Side-chain edits to a minibinder against a DUF2283 domain-containing protein

The target is a DUF2283 domain-containing protein from Actinomycetes, and the sequence used may represent one domain of it. The site spans several strands and loops, where many acidic side chains lie among tyrosines and aliphatic residues. The binder is a helical minibinder of 93 residues.

Target sequence: MFIEARIPLVCSYDSDADAAYIYLDHPIPAGAAEQLVPFEPEDGMFNLDLNADGHVLGVEIIGARKYLPPALLQAILAQSQDTNE

Starting binder sequence: SPALRRLVRAAAREALAKVLEAKGETISDEKFDEYVEAIVNAVMEEVAREGLDQAREIRRAQTAKAHRRGIIEDEDLVLFSRTVRDVFEAAKQ

This is the structural model for those sequences.
Amino acid sequence: MFIEARIPLVCSYDSDADAAYIYLDHPIPAGAAEQLVPFEPEDGMFNLDLNADGHVLGVEIIGARKYLPPALLQAILAQSQDTNE
Amino acid sequence: SPALRRLVRAAAREALAKVLEAKGETISDEKFDEYVEAIVNAVMEEVAREGLDQAREIRRAQTAKAHRRGIIEDEDLVLFSRTVRDVFEAAKQ
């Protein structure tokens, strides 16, 4: 069975570091990330944070100006979405 | 720990030198030292934290700080982040 849904997610972007974070669980409790799985494309570094059970807590995208779809980055910058915890 | 900071600095100098050589670039001794100290500061603050999520946030914040201070440029942001991580991993050994 294929299912499609609209799920609002918390995202952050630090323009000084060119680093975005897409939360799959928010907030992430301190110390919950027990494993980091990196992928390093040209001019980027992406990191998956995993908890002790192997669930993906979030995705860090360093090099976000290059690697995030422009529509998503613009939506984050506009802060027109719900950004409160 | 002053002893740990000296080890981290040595690792940072070696890592940065290798990256610059691989890119075929040279920079002034002053710029090199500033870059190294930015790496050292980031690693030392990251080491002071427990948990990978806290360490990640410190690395991001230190990268942003170095950029705002003009120590690194836009095109160096990924390189700086990777270098800090590599030096941090070496320091954990």
């Amino acid at each position: 069975m294929f299912i499609e849904a609209r799920i609002p997610l918390v995202c952050s972007y630090d323009s000084d570091a060119d680093a975005a974070y897409i939360y799959l669980d928010h907030p992430i409790p301190a110390g919950a990330a027990e494993q980091l799985v990196p992928f390093e494309p040209e001019d980027g570094m992406f990191n998956l944070d995993l908890n002790a059970d192997g669930h993906v807590l979030g995705v860090e995208i360093i090099g976000a100006r290059k690697y995030l779809p422009p529509a998503l980055l613009q939506a984050i910058l506009a802060q027109s979405q719900d950004t409160n915890e | 720990s002053p002893a740990l900071r000296r080890l981290v600095r040595a690792a940072a100098r070696e890592a940065l030198a290798k990256v610059l050589e691989a890119k075929g670039e040279t920079i002034s001794d002053e710029k090199f030292d500033e870059y190294v100290e930015a790496i050292v500061n980031a690693v030392m603050e990251e080491v002071a934290r427990e948990g990978l999520d806290q360490a990640r946030e410190i690395r991001r914040a230190q990268t942003a700080k170095a950029h705002r201070r003009g120590i690194i440029e836009d095109e160096d942001l990924v390189l700086f982040s990777r270098t800090v991580r590599d030096v941090f991993e070496a320091a954990k050994q």

All structures and effects described here are computed predictions, untested by experiment. Each round edits the best design so far, called the reference.

At the start, binder helices 3 and 4 form most of the interface. Binder Arg56, Arg60, Arg68 and Arg85 make salt bridges with target Asp49, Asp14, Asp16 and Glu40, respectively, while binder Asp74 pairs with target Arg65.

In round 1, K31E is predicted to diminish binding. Binder Lys31 lies in helix 2 and has no stable contact with the target, yet the variant cannot be placed reliably. The contacts do not explain this, although added negative charge may be unfavorable near an acidic target.

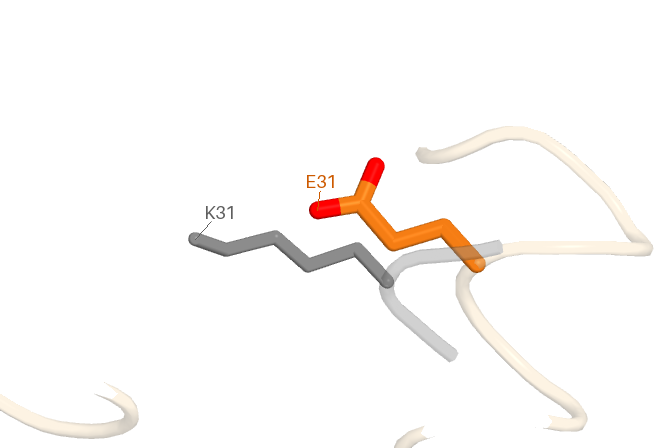
K31E overlaid on the reference pose, with the old side chain gray and the new one orange; target residues, blue in other close-ups, are too distant to appear. In every panel, a dashed line is a polar contact in that particular model; the description keeps to bonds found in a majority of the models.

Round 2 tests A64Y, and the variant is predicted to bind more weakly. Binder Ala64, in helix 3, rests against target Asp16, whereas tyrosine leaves the binding mode uncertain. An aromatic ring may be too bulky for a spot so close to this target loop.

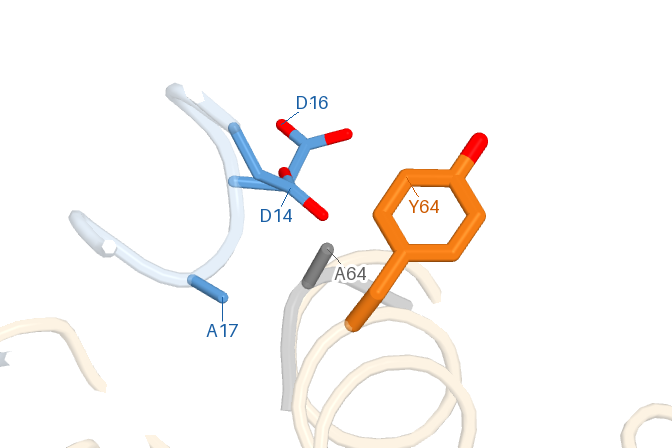
A64Y beside target Asp14, Asp16 and Ala17.

In round 3, A64V/H67Y/R82L is predicted to diminish binding. In the reference, binder Ala64 and His67 touch target Asp16, with His67 hydrogen bonding to its backbone. Binder Arg82 lies against target Glu40 and Met45 and bonds to the backbone of Pro41 and Gly44. The variant has no well-defined pose. Leucine cannot replace those arginine bonds, but the share of each edit is unknown.

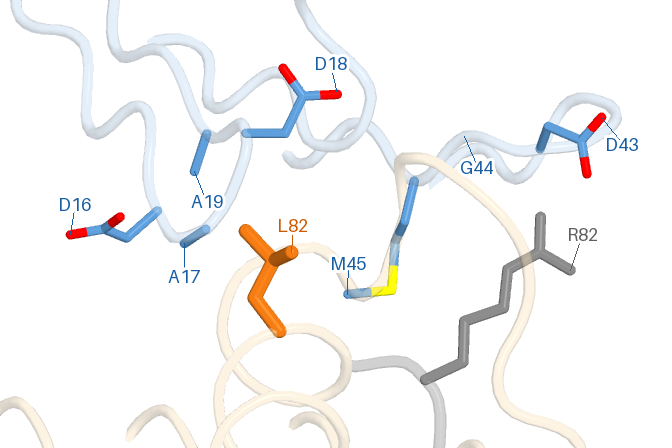
R82L overlaid on the reference pose, with target residues including Asp43, Gly44 and Met45.

Round 4 introduces D53T/R56H/E89I, which is predicted to boost binding greatly. Binder His56, in helix 3, gives up the salt bridge to target Asp49 but keeps Tyr21 and Glu60 as neighbors and adds Tyr23. In the preceding binder loop, Thr53 only grazes target Ala30 and Gly31, where aspartate bonded to the Gly31 backbone. Binder position 89 makes no lasting contact in either form.

Elsewhere, binder Gln54 gains target Ile28, binder Arg85 gains Met45 and a hydrogen bond to Asn47, and binder Leu52 leaves the stretch from Ala33 to Gln35. A compact ring plausibly suits the target tyrosines, although no edit is isolated here. All three pass into the new reference.

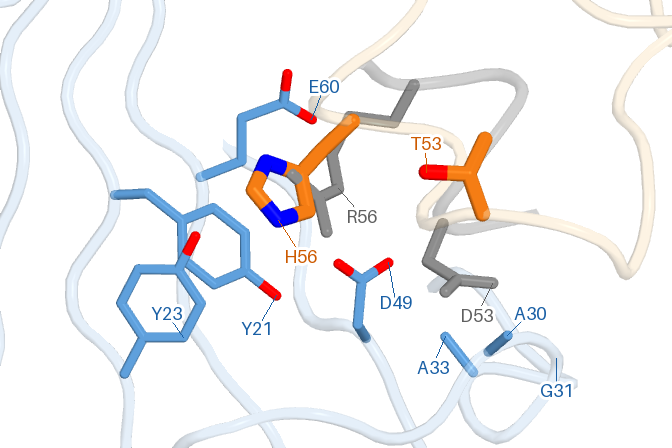
R56H and D53T with target Tyr21, Tyr23, Ala30, Gly31, Asp49 and Glu60.

The round 5 variant, H56I/E57G/L77V/V78I, is predicted to bind much more weakly. In the reference, binder His56 meets the target tyrosines, Glu57 brushes Tyr23, Leu77 covers Ala17, and Val78 lies on Asp43, Gly44 and Ile62. No dependable complex emerges after the edits. Losing the ring may matter, and glycine and beta-branched residues also tend to favor helices less.

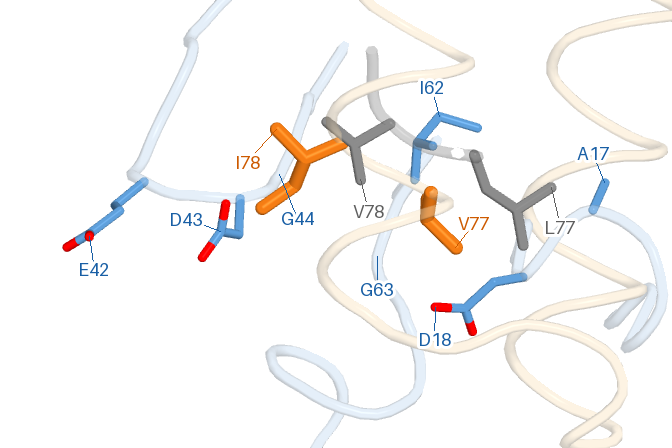
V78I and L77V overlaid on the reference pose, near target Ala17, Asp43, Gly44 and Ile62.

In round 6, A55P is predicted to boost binding greatly. Neither alanine nor proline holds a contact with the target, so the effect appears indirect. Position 55 begins binder helix 3, where proline fits well and may steady the neighboring backbone. Consistent with this, binder Thr53 settles onto target Ala30 and binder His56 gains a hydrogen bond to Tyr23. Farther away, binder Arg85 reaches target Pro38, while binder Val78 leaves Ile62. Pro55 is carried forward.

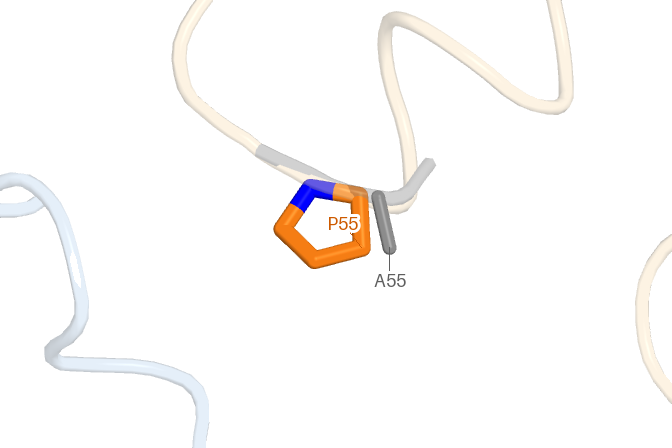
A55P, with no target residue near enough to be drawn.

Round 7 tests D74E, which leaves predicted binding essentially unchanged. Either acid at this helix 4 position pairs with target Arg65. The longer glutamate also approaches the like charge of target Asp18, apparently at little net cost. The reference keeps Asp74.

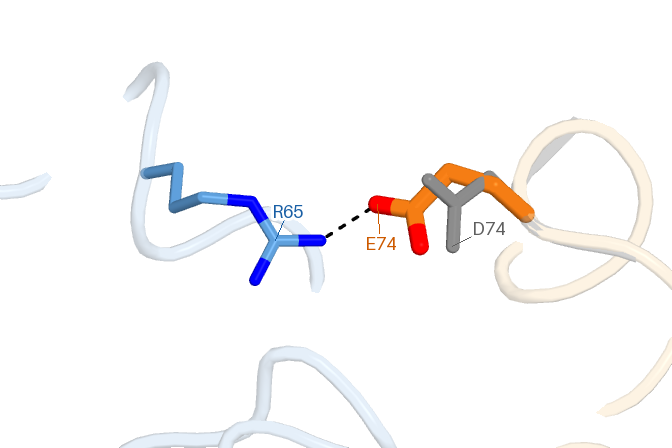
D74E beside target Arg65.

In round 8, Q54M/R60L/R85I is predicted to diminish binding sharply. Binder Met54 still touches target Ile28 but loses the hydrogen bonds to the Ile28 and Pro29 backbone. Binder Leu60 lies on target Asp14, Ala17 and Ala19 without a salt bridge. Binder Ile85 meets target Leu36, Met45 and Ile62, forfeiting the polar links to Glu40 and Asn47. The pairing of binder Asp74 with target Arg65 also disappears. Taken together, nonpolar contact seems a poor substitute for these polar interactions.

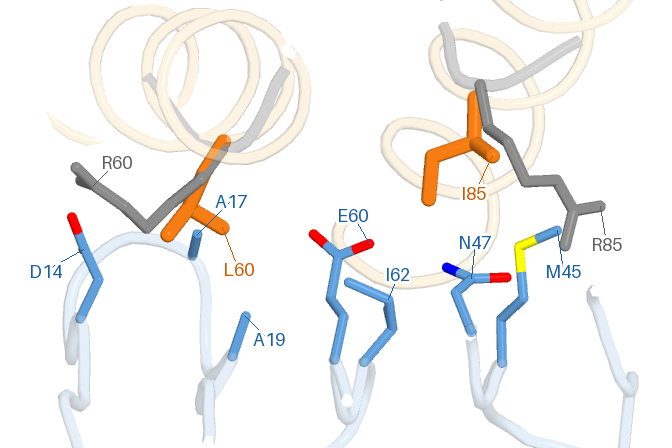
R85I and R60L with target Asp14, Ala17, Ala19, Met45, Asn47 and Ile62.

With A64I in round 9, the binder is predicted to bind more weakly. Isoleucine touches target Asp14 as well as Asp16, but binder Arg60 loses its hold on Asp14, and binder Asp74 parts from target Arg65. A new hydrogen bond from binder His67 to target Asp16 evidently does not compensate. As with tyrosine, extra bulk probably disturbs the fit of the surrounding residues.

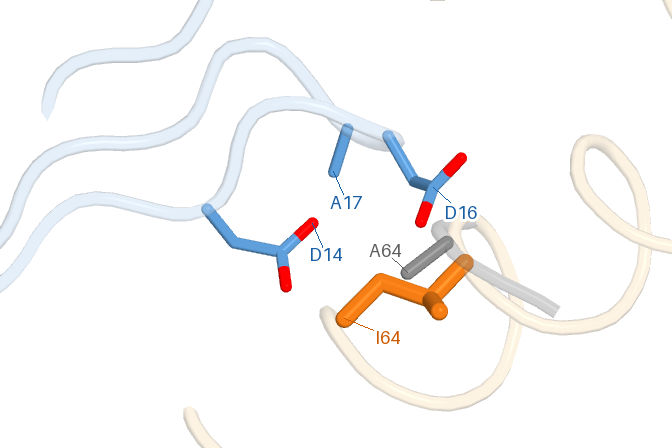
A64I beside target Asp14, Asp16 and Ala17.

The round 10 variant, D74E/L79D/V84L/I89E, is predicted to bind more tightly. All four edits lie in binder helix 4. The restored Glu89 rests on target Leu36, which isoleucine only skimmed, and Glu74 keeps the bridge to target Arg65 while nearing Asp18. Positions 79 and 84 have no stable target contact before or after. Binder Arg82 now forms a salt bridge with target Glu40 and releases the Pro41 backbone. Because D74E alone was neutral, the other edits probably contribute, but they cannot be separated. This variant becomes the reference.

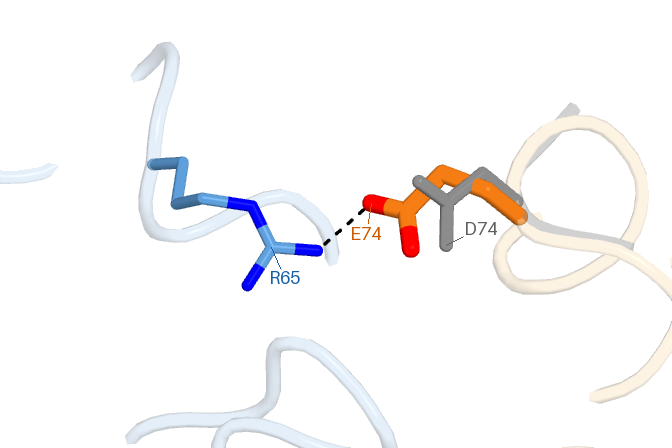
D74E in the round 10 variant, beside target Arg65.

In round 11, E57P is predicted to diminish binding severely. Binder Glu57 makes only glancing contact with target Tyr23, yet the variant lacks a reliable pose. Proline lies farther into helix 3 here than at position 55 and may distort the backbone next to His56.

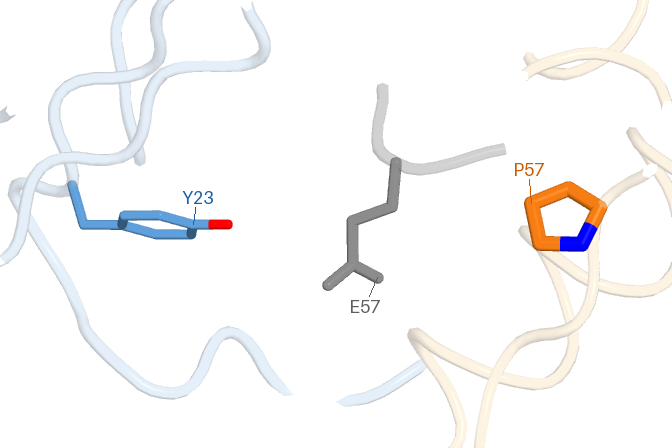
E57P overlaid on the reference pose, near target Tyr23.

Round 12 tests T26S, with no appreciable change in predicted binding. The edit exchanges small hydroxyl side chains in a binder loop, and neither engages the target. Thr26 stays.

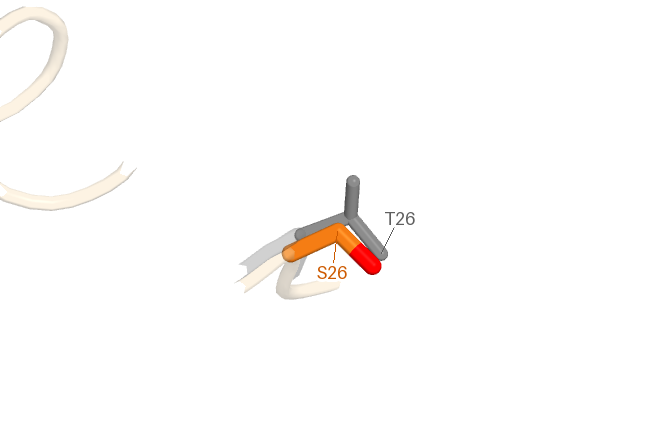
T26S, with no target residue close enough to show.

In round 13, the E25I/H56R/D79N/S81Q variant is predicted to bind far more weakly. Binder positions 25 and 79 have no steady target partner in the reference, whereas His56 engages target Tyr21 and Tyr23, and Ser81 sits against target Ile62. The variant's placement is uncertain. Removal of the histidine ring and crowding by the longer glutamine are both plausible causes.

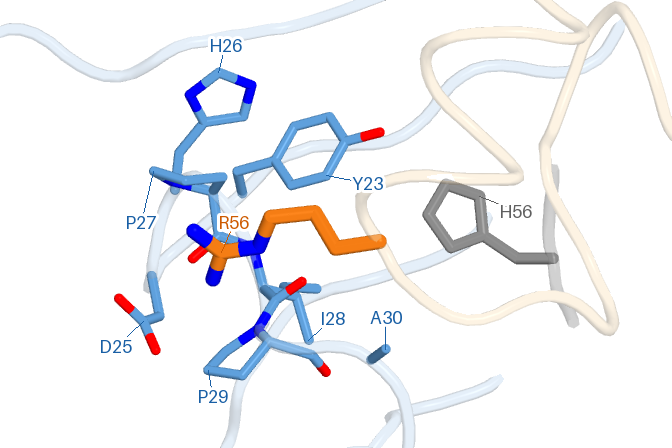
H56R overlaid on the reference pose, with target Tyr23 and Asp25 through Ala30.

Round 14 introduces R60M, and predicted binding stays about the same. Binder Met60 still lies against target Asp14, though without a salt bridge. The hydrogen bond from binder His56 to target Tyr23 and the contact of binder Ala64 with Asp16 also lapse. This suggests that the charge at position 60 is dispensable when a long, flexible side chain remains. The reference retains Arg60.

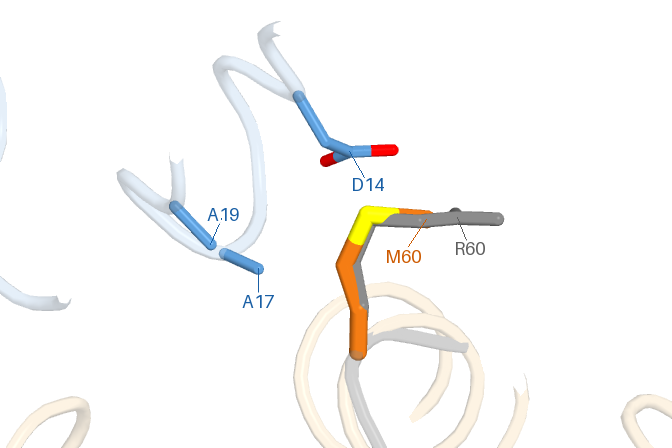
R60M beside target Asp14, Ala17 and Ala19.

In round 15, R59A/T63D/L77F is predicted to diminish binding greatly. In the reference, binder Arg59 pairs with target Glu60, and binder Thr63 and Leu77 both touch target Ala17. The variant yields no trustworthy pose. It removes a salt bridge, puts an acid near an acidic loop and adds bulk at a close contact, any of which could be responsible.

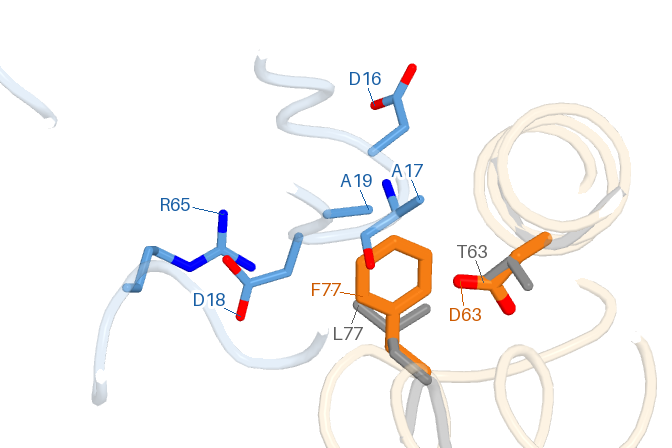
L77F and T63D overlaid on the reference pose, with target Asp16 through Ala19 and Arg65.

Round 16 combines E57D/R60L/R68F/E74S, and the variant is predicted to bind much more weakly. Besides shortening binder Glu57, the edits remove the side chains that pair with target Asp14, Asp16 and Arg65, and no clear binding mode remains. Given the tolerance of Met60, the lost Asp14 bridge alone is unlikely to account for the result.

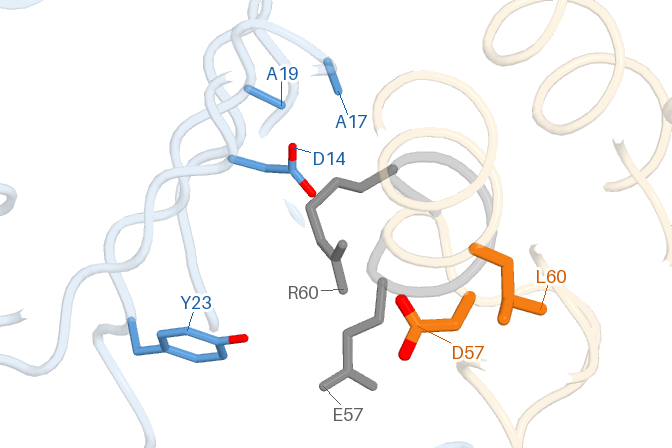
R60L and E57D overlaid on the reference pose, with target Asp14, Ala17, Ala19 and Tyr23.

In round 17, H56Y/E57L/R68S/R82A is predicted to diminish binding sharply. Binder Arg68 and Arg82 bridge to target Asp16 and Glu40 in the reference, which serine and alanine cannot do. The other edits alter the binder residues facing target Tyr23. The complex is poorly defined, so whether tyrosine could serve at position 56 remains open.

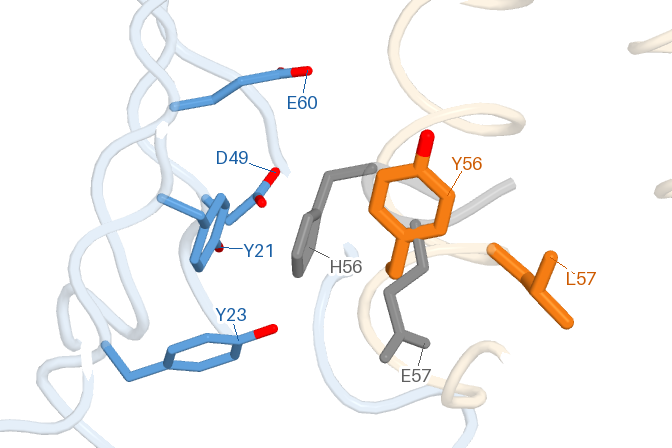
H56Y and E57L overlaid on the reference pose, with target Tyr21, Tyr23, Asp49 and Glu60.

The round 18 variant, Q54N/R59Q/R60Y/L77S, is predicted to bind far more weakly. It shortens the binder amide that reaches the backbone of target Ile28 and Pro29, removes the charges facing target Glu60 and Asp14, and replaces the leucine over target Ala17 with a small polar residue. No reliable pose is found, and the losses may be cumulative.

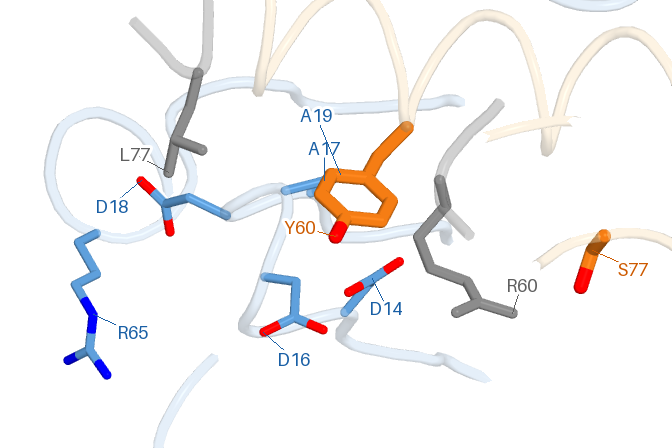
R60Y and L77S with target Asp14, Asp16 through Ala19, and Arg65.

The best design overall is the round 10 variant, which differs from the start by D53T/A55P/R56H/D74E/L79D/V84L. It is predicted to bind far more tightly than the starting binder, and its interface is modelled with confidence.

Final binder sequence: SPALRRLVRAAAREALAKVLEAKGETISDEKFDEYVEAIVNAVMEEVAREGLTQPHEIRRAQTAKAHRRGIIEEEDLVDFSRTLRDVFEAAKQ

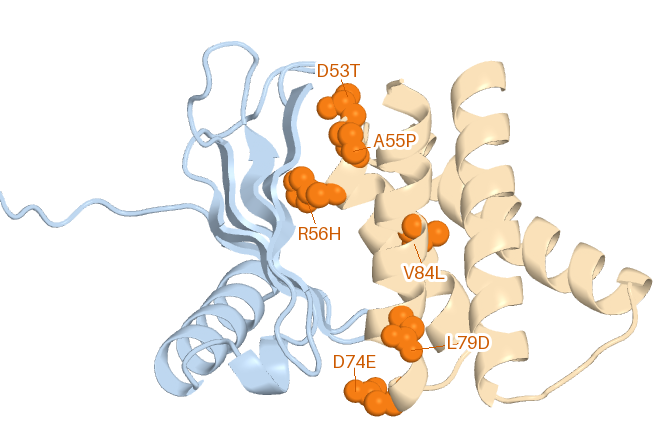
The final complex, with the target pale blue, the binder pale orange and side chains that differ from the start as orange spheres.

Against this target, the predictions favor a binder that meets acidic residues with arginines. Binder Arg59 pairs with target Glu60, Arg68 with Asp16, and Arg82 and Arg85 with Glu40, although these were only ever replaced alongside other edits. Binder position 60 accepts methionine as well as arginine, and position 74 accepts either acid opposite target Arg65. Around the start of helix 3, the favored arrangement is Gln54 bonding to the target backbone, Pro55 opening the helix and His56 against target Tyr21 and Tyr23. Of these, only the proline has a benefit shown in isolation.

The predictions also favor a small alanine at binder position 64, beside target Asp16. The best design keeps His67 on that same aspartate, Thr63 and Leu77 on target Ala17, Val78 on Asp43 and Gly44, and Ser81 on Ile62. The predictions argue against bulk at binder position 64, proline at 57, charge reversal at 31, and removing several salt bridges or hydrogen bonds at once.